Edits to a minibinder against a Paenibacillus stalk domain-containing protein

The target is a stalk domain-containing protein from Paenibacillus.

Target sequence: MYNDKSLIYTHQPAFLGVNDLLYCPVKDLATALGAGISLKERQVVLSLKNKQTTVDLDSKDVLIQDGVVYVPVKAIVLKLGF

Starting binder sequence: QTKIEKIIDKIEKKLKAMLKMIAKEARKKKKKKKKKKKKASPKSFSDFLKILVVTLINALIQFLRKQLEEE

Predicted complex (target, then binder):
Amino acid sequence: MYNDKSLIYTHQPAFLGVNDLLYCPVKDLATALGAGISLKERQVVLSLKNKQTTVDLDSKDVLIQDGVVYVPVKAIVLKLGF
Amino acid sequence: QTKIEKIIDKIEKKLKAMLKMIAKEARKKKKKKKKKKKKASPKSFSDFLKILVVTLINALIQFLRKQLEEE
């Protein structure tokens, strides 16, 4: 239980991007909110209750590092109807 | 506009301000010379910032999950 924090953060967690936006791995964000997540072609689809949004992997607002997809938390949260 | 957007904006603004403060303190320490040679600082202020960001986003997520429970 002690000093096992590295297992929780095997990749870079949330961070503030140079555009002053808060970024978070999209999978971690979906899991934390209980949102469904799926991938089709170049889009990540998030669904929560009766709301759905898509994130285009080729969008300039998406960051991909070592296979981890980071998205702006504000945009995703608002699009999911919060 | 919305309550949630305002909360997220405040978090982003606070993180930006803390980034500036951490960078400013790093410059001060270089100029002050190392009179206290006790290098107790282990990793770096970037590791501290990562912990802070995780703490704030976890608090945000708990707030959002409570909103879902009220619906």

All structures and binding effects described here are computed, not measured.

The first variant changes binder Asp9 to Tyr, Leu64 to Ala and Glu71 to His, and is flagged for a large predicted affinity loss. In the starting design, Asp9 forms a salt bridge with target Lys74, and Leu64 rests against target Leu33, Val77 and Phe82. The variant cannot be placed reliably, perhaps because it removes both a charge pair and hydrophobic bulk. The starting design remains the running best.

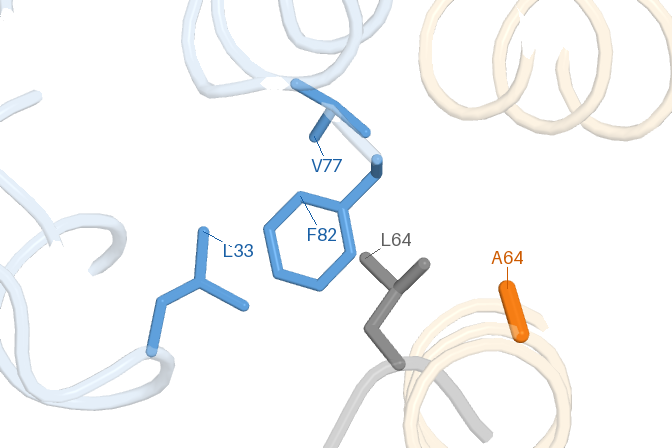
Leu64 to Ala, overlaid on the earlier pose, with the old side chain gray, the new one orange and target Leu33, Val77 and Phe82 blue. Here and below, any dashes link polar atoms that lie close in one sampled model; some don't hold up in repeat predictions, and the text doesn't count them.

The binder carrying Glu12 to Val, Val53 to Lys and Leu60 to Ile is predicted to fall far short of the running best. Glu12 lies against target Leu16, Leu21 and Leu22, hydrogen-bonds to that last residue's backbone and pairs with target Lys74. Valine can make neither polar interaction, which may explain why no dependable pose emerges.

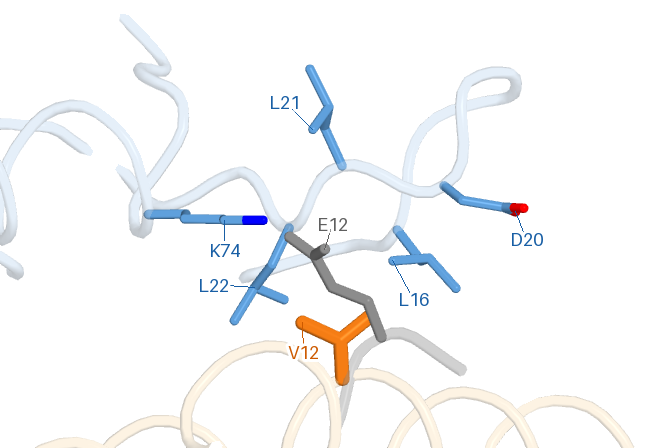
Glu12 to Val, with target Leu16, Leu21, Leu22 and Lys74.

The expectation is that Glu5 to Ala, Leu15 to His and Val54 to Ala greatly weaken binding. The new interface is uncertain. The alanines shorten side chains that meet target Leu78 and Pro13, respectively, while histidine would bring polarity near target Leu16 and Leu22.

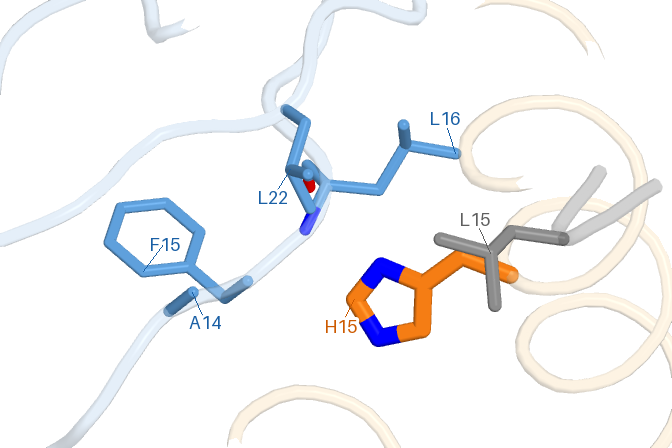
Leu15 to His, with target Leu16 and Leu22.

With Ile4 to Leu, Glu12 to Leu and Ile57 to Gln, the modelled grip loosens sharply, and no clear binding mode remains. Besides losing the Glu12 carboxylate, the binder would place an amide against target Ala14, Leu22 and Cys24, a surface probably better suited to hydrocarbon.

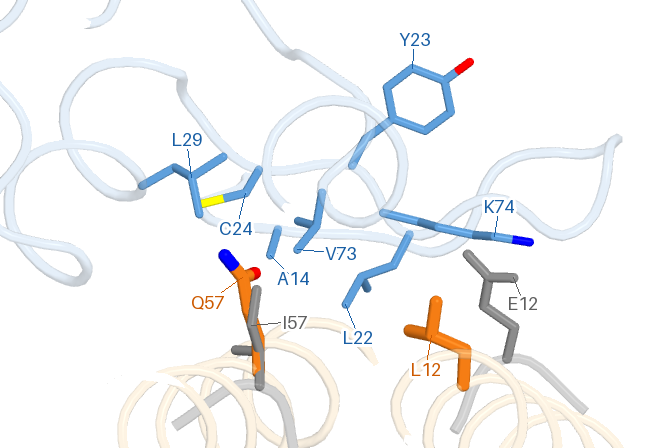
Glu12 to Leu and Ile57 to Gln, with target Ala14, Leu22, Cys24 and Lys74.

Built from the running best, the variant with Lys16 to Arg, Gln67 to Ile and Leu68 to Glu is predicted to be much the weaker binder. Its placement is unresolved. Arginine could in principle preserve the salt bridge to target Asp20, so a likelier cost is replacing Leu68, which nestles against target Leu48, Lys49 and Phe82.

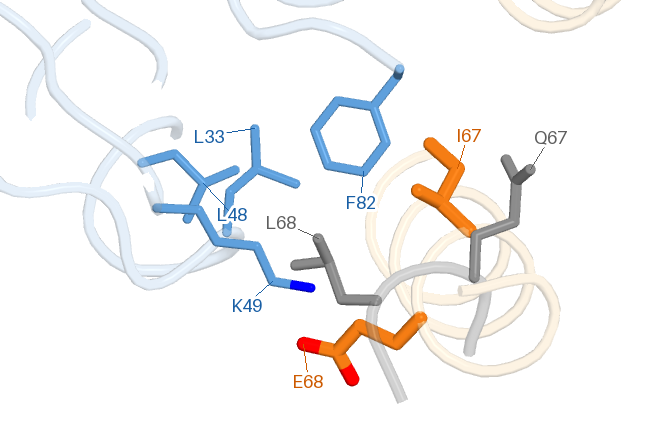
Leu68 to Glu and Gln67 to Ile on the earlier pose, with target Leu48, Lys49 and Phe82.

The call for Glu5 to Gln, Glu12 to Asp and Ile61 to Leu is that predicted binding is about flat. The pose shifts: Asp12 only grazes target Leu22 and Lys74, and binder Lys16 trades its salt bridge with target Asp20 for a hydrogen bond to that residue's backbone. Possibly in compensation, Leu61 reaches target Leu29 and Leu33 as well as Ala32, and Gln5 hydrogen-bonds to the target Phe82 backbone. These edits are not kept.

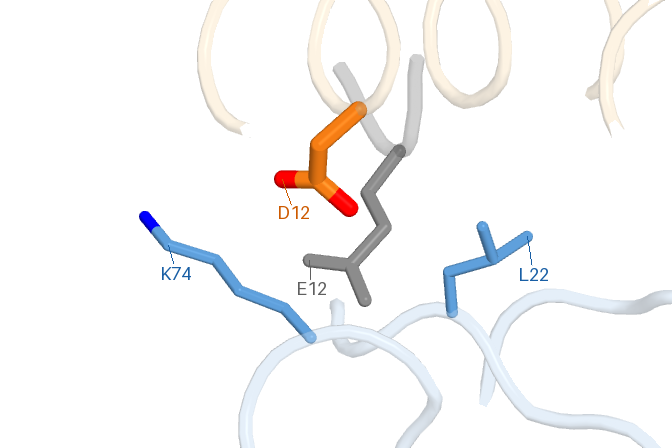
Glu12 to Asp, with the old binder overlaid on the new pose beside target Leu22 and Lys74.

The combination of Thr2 to Leu, Glu5 to Phe and Leu64 to Val is flagged for a large computed affinity loss. No trustworthy complex results. Like alanine before it, valine may be too short to span target Leu33, Val77 and Phe82, although neither variant isolates that edit.

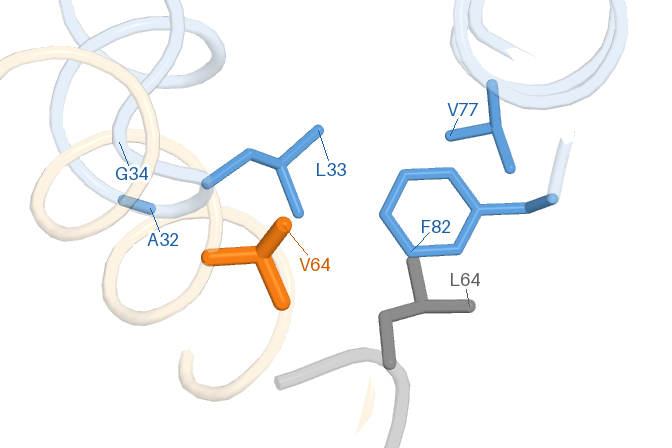
Leu64 to Val on the earlier pose, with target Leu33, Val77 and Phe82.

The binder carrying Ile4 to Val and Gln62 to Lys is predicted to outperform the running best. Val4 still meets target Phe82, position 62 has no steady contact before or after, and binder Ile8 loses touch with target Val77. The contacts do not explain the gain. Both edits are carried forward.

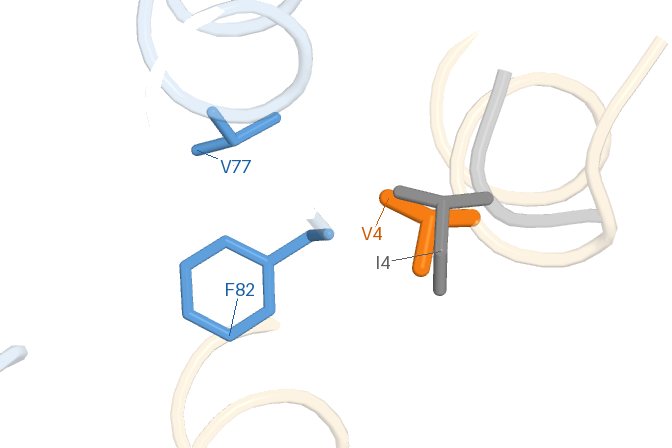
Ile4 to Val, with target Val77 and Phe82.

Together, Leu19 to Lys, Lys50 to Ala and Val53 to Thr are expected to strengthen binding. Thr53 keeps the contact with target Ala14 and adds target Phe15, while binder Ile8 regains target Val77. These additions may outweigh the fading contact between position 19 and target Leu16; position 50 stays off the interface. This variant becomes the running best.

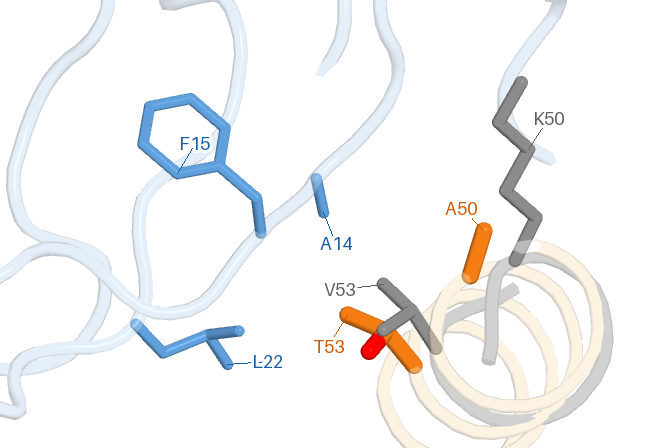
Val53 to Thr and Lys50 to Ala, with target Ala14, Phe15 and Leu22.

With Ile8 to Tyr, Thr53 to Phe and Ile57 to Val, the predicted grip loosens greatly, leaving the pose in doubt. The rings may crowd sites where smaller residues fit: Ile8 against target Lys74 and Val77, and Thr53 against target Ala14 and Phe15.

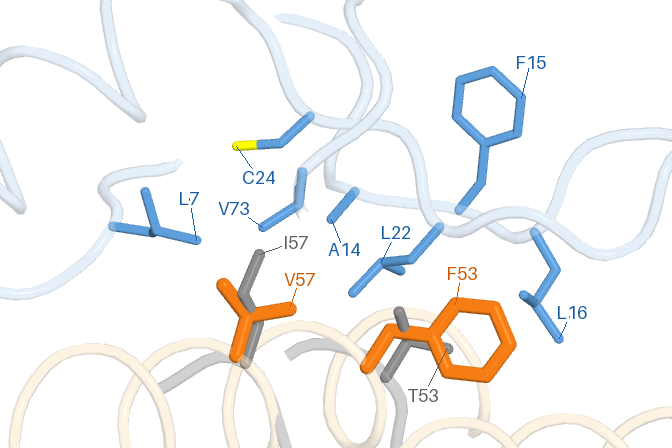
Thr53 to Phe and Ile57 to Val, with target Ala14, Phe15, Leu22 and Cys24.

Made from the running best, the variant with Asp9 to Gln, Glu12 to Met and Lys16 to Ser is computed to be a far weaker binder. It finds no convincing pose, plausibly because it removes the charges that pair with target Lys74 and Asp20.

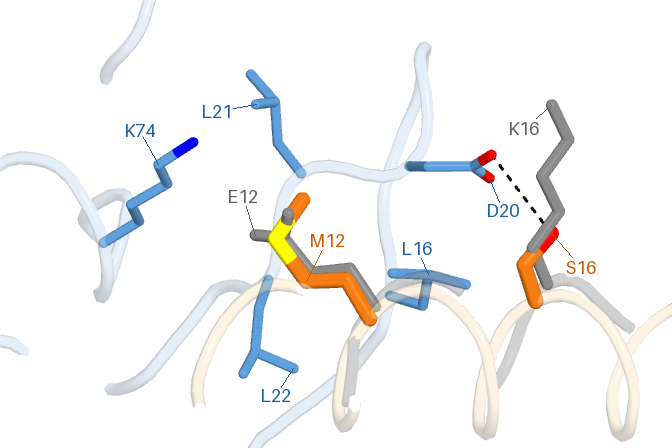
Glu12 to Met and Lys16 to Ser, with target Asp20, Leu22 and Lys74.

For Val54 to Phe, Ile57 to Trp and Leu68 to Tyr, the call is that predicted binding is down. Phe54 gives up target Tyr9 and Pro13 and merely brushes target His11. Trp57 exchanges target Leu22 for target Leu29 and Val73, while Tyr68 keeps the leucine's partners. The extra bulk may seat the second helix less well.

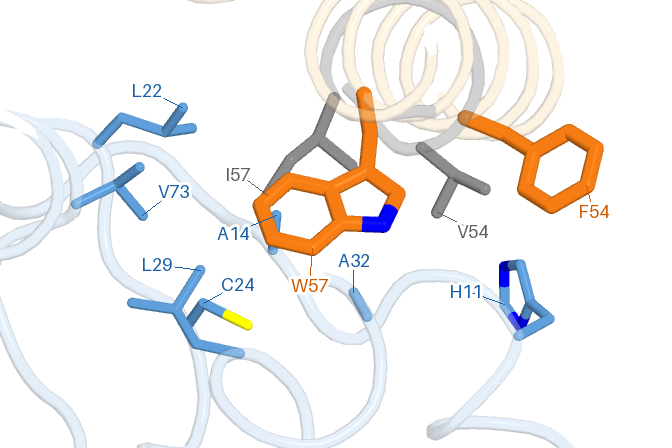
Ile57 to Trp and Val54 to Phe, with target His11, Cys24, Leu29 and Val73.

The flag on Glu5 to Ser, Arg65 to Lys and Leu68 to Val is a predicted affinity loss. Ser5 still meets target Leu78, but Lys65 lacks arginine's hydrogen bond to the target Ala32 backbone, and the shorter Val68 no longer packs against target Leu48 and Lys49. Binder Glu12 also loses its salt bridge. Any of these losses could contribute.

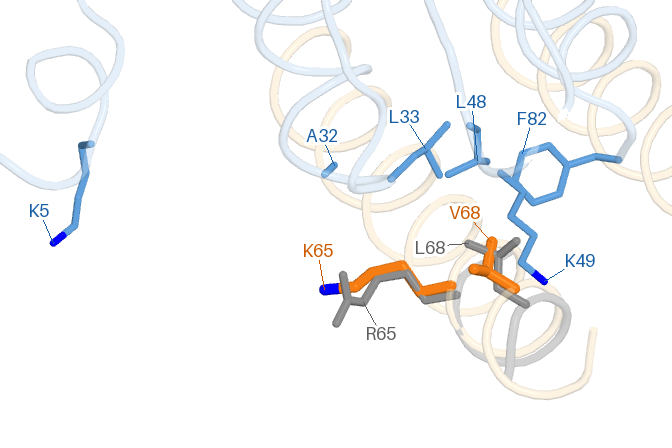
Leu68 to Val and Arg65 to Lys, with target Ala32, Leu48, Lys49 and Phe82.

The binder carrying Thr53 to Val and Gln67 to Tyr is modelled to underperform the running best. Val53 retains target Ala14 and Phe15, and Tyr67 settles against target Phe82, which glutamine only skimmed. The cost may lie elsewhere, since binder Glu12 loses its packing with target Leu16 and its salt bridge to target Lys74.

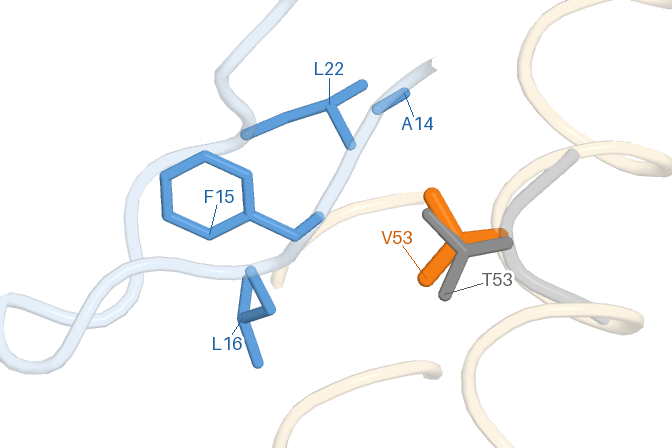
Thr53 to Val, with target Ala14, Phe15 and Leu16.

The expectation for Leu15 to Phe, Lys16 to Asp and Leu60 to Asp is much weaker binding. The geometry is uncertain, but Asp16 would probably repel target Asp20, the lysine's former partner, and Asp60 would put a charge near the hydrophobic target Val73.

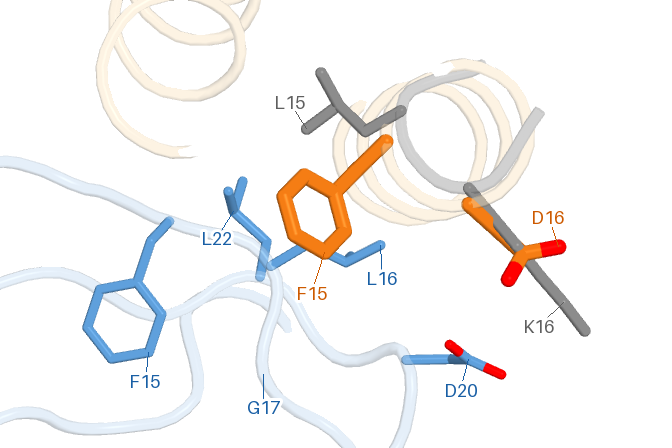
Leu15 to Phe and Lys16 to Asp on the earlier pose, with target Leu16, Asp20 and Leu22.

With Ile11 to Asp, Arg65 to Tyr and Gln67 to Glu, the computed grip slackens severely, and no arrangement is credible. Acids may be poorly tolerated near target Leu22 and Phe82, and tyrosine may not reproduce arginine's hydrogen bond to target Ala32.

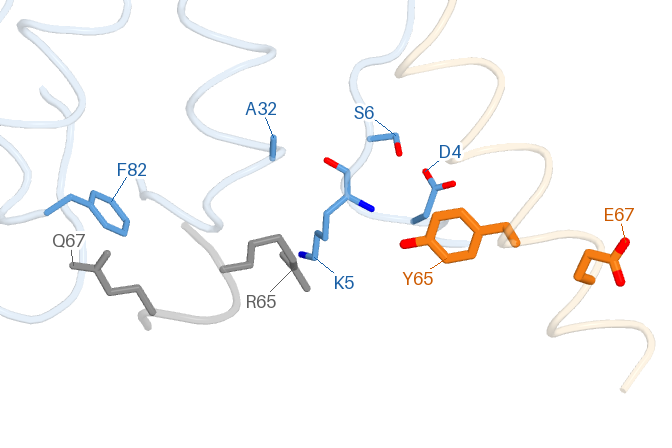
Arg65 to Tyr and Gln67 to Glu on the earlier pose, with target Ala32 and Phe82.

Derived from the running best, the variant with Asp9 to Pro, Ile57 to Arg and Arg65 to Lys is predicted to bind far more weakly. Its contacts cannot be assigned. Proline removes a partner of target Lys74 and may disrupt the first helix, while Arg57 would bring charge to a nonpolar patch.

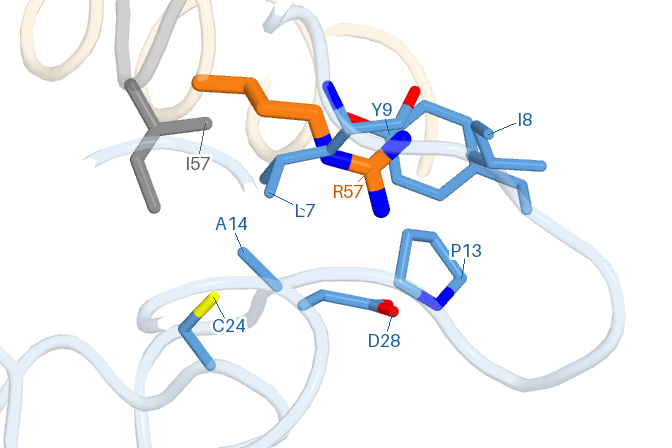
Ile57 to Arg on the earlier pose, with target Pro13, Ala14 and Cys24.

The call for Phe48 to Leu, Ile57 to Leu and Glu71 to Gln is that predicted binding is up. Leu57 keeps target Cys24 and trades target Ala14 and Leu22 for target Val73, while binder Lys19 gains a hydrogen bond to the target Leu16 backbone. Gln71 gives up a salt bridge with target Lys49, and binder position 48 has no steady contact either way. Leucine's branching may fit better, though its effect is not isolated. All three edits are kept.

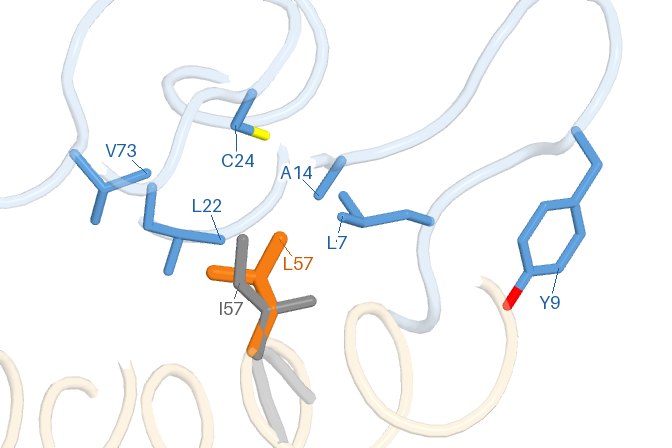
Ile57 to Leu, with target Ala14, Leu22, Cys24 and Val73.

The set of Gln1 to Ser, Ile11 to Val and Leu15 to Ile is flagged as roughly neutral for predicted affinity. Ser1 hydrogen-bonds to the target Phe82 backbone, and Ile15 adds contact with target Leu22, which position 11 still hardly reaches. Perhaps offsetting this, binder Lys19 loses its hydrogen bond and Thr53 leaves target Phe15. The running best stands.

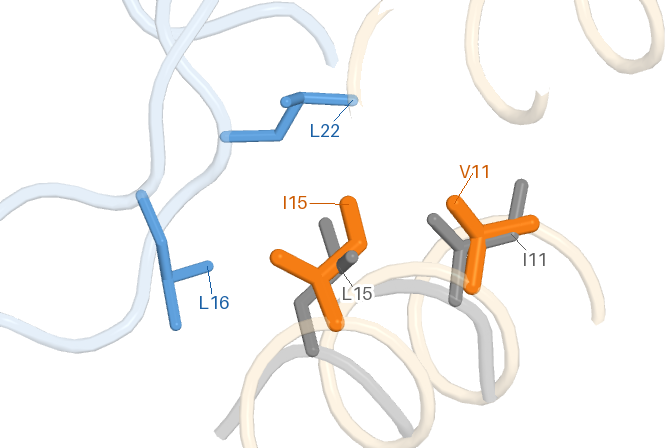
Leu15 to Ile and Ile11 to Val, with target Leu16 and Leu22.

The best design overall, predicted to bind far better than the start, carries Ile4 to Val, Leu19 to Lys, Phe48 to Leu, Lys50 to Ala, Val53 to Thr, Ile57 to Leu, Gln62 to Lys and Glu71 to Gln.

Final binder sequence: QTKVEKIIDKIEKKLKAMKKMIAKEARKKKKKKKKKKKKASPKSFSDLLAILTVTLLNALIKFLRKQLEEQ

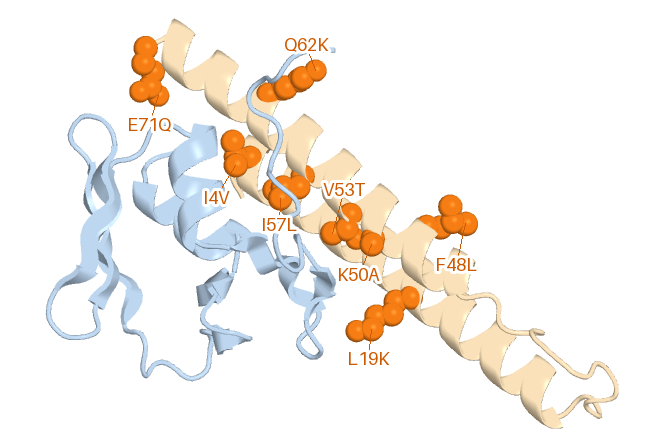
The final complex, with the target pale blue, the binder pale orange and side chains that differ from the start as orange spheres.

The predictions favor aliphatic side chains over this target's hydrophobic surface. On the binder's second helix, these are Val54 against target Pro13, Leu57 against target Cys24 and Val73, Ile61 against target Ala32 and Leu33, and Leu64 and Leu68 around target Phe82. The small Thr53 and the hydrogen-bonding Arg65 support them. On the first helix, the predictions favor compact Val4 and Ile8 alongside complementary charges: Asp9 and Glu12 facing target Lys74, and Lys16 facing target Asp20, with Lys19 reaching the target backbone.

They disfavor hydrophobic replacements at binder position 12, loss of the native charge at 9 or 16, shorter side chains at 64 or 68, polar or charged residues at 57, and aromatic bulk at 8, 53, 54 or 57. Because every variant combines edits, each of these preferences remains an inference.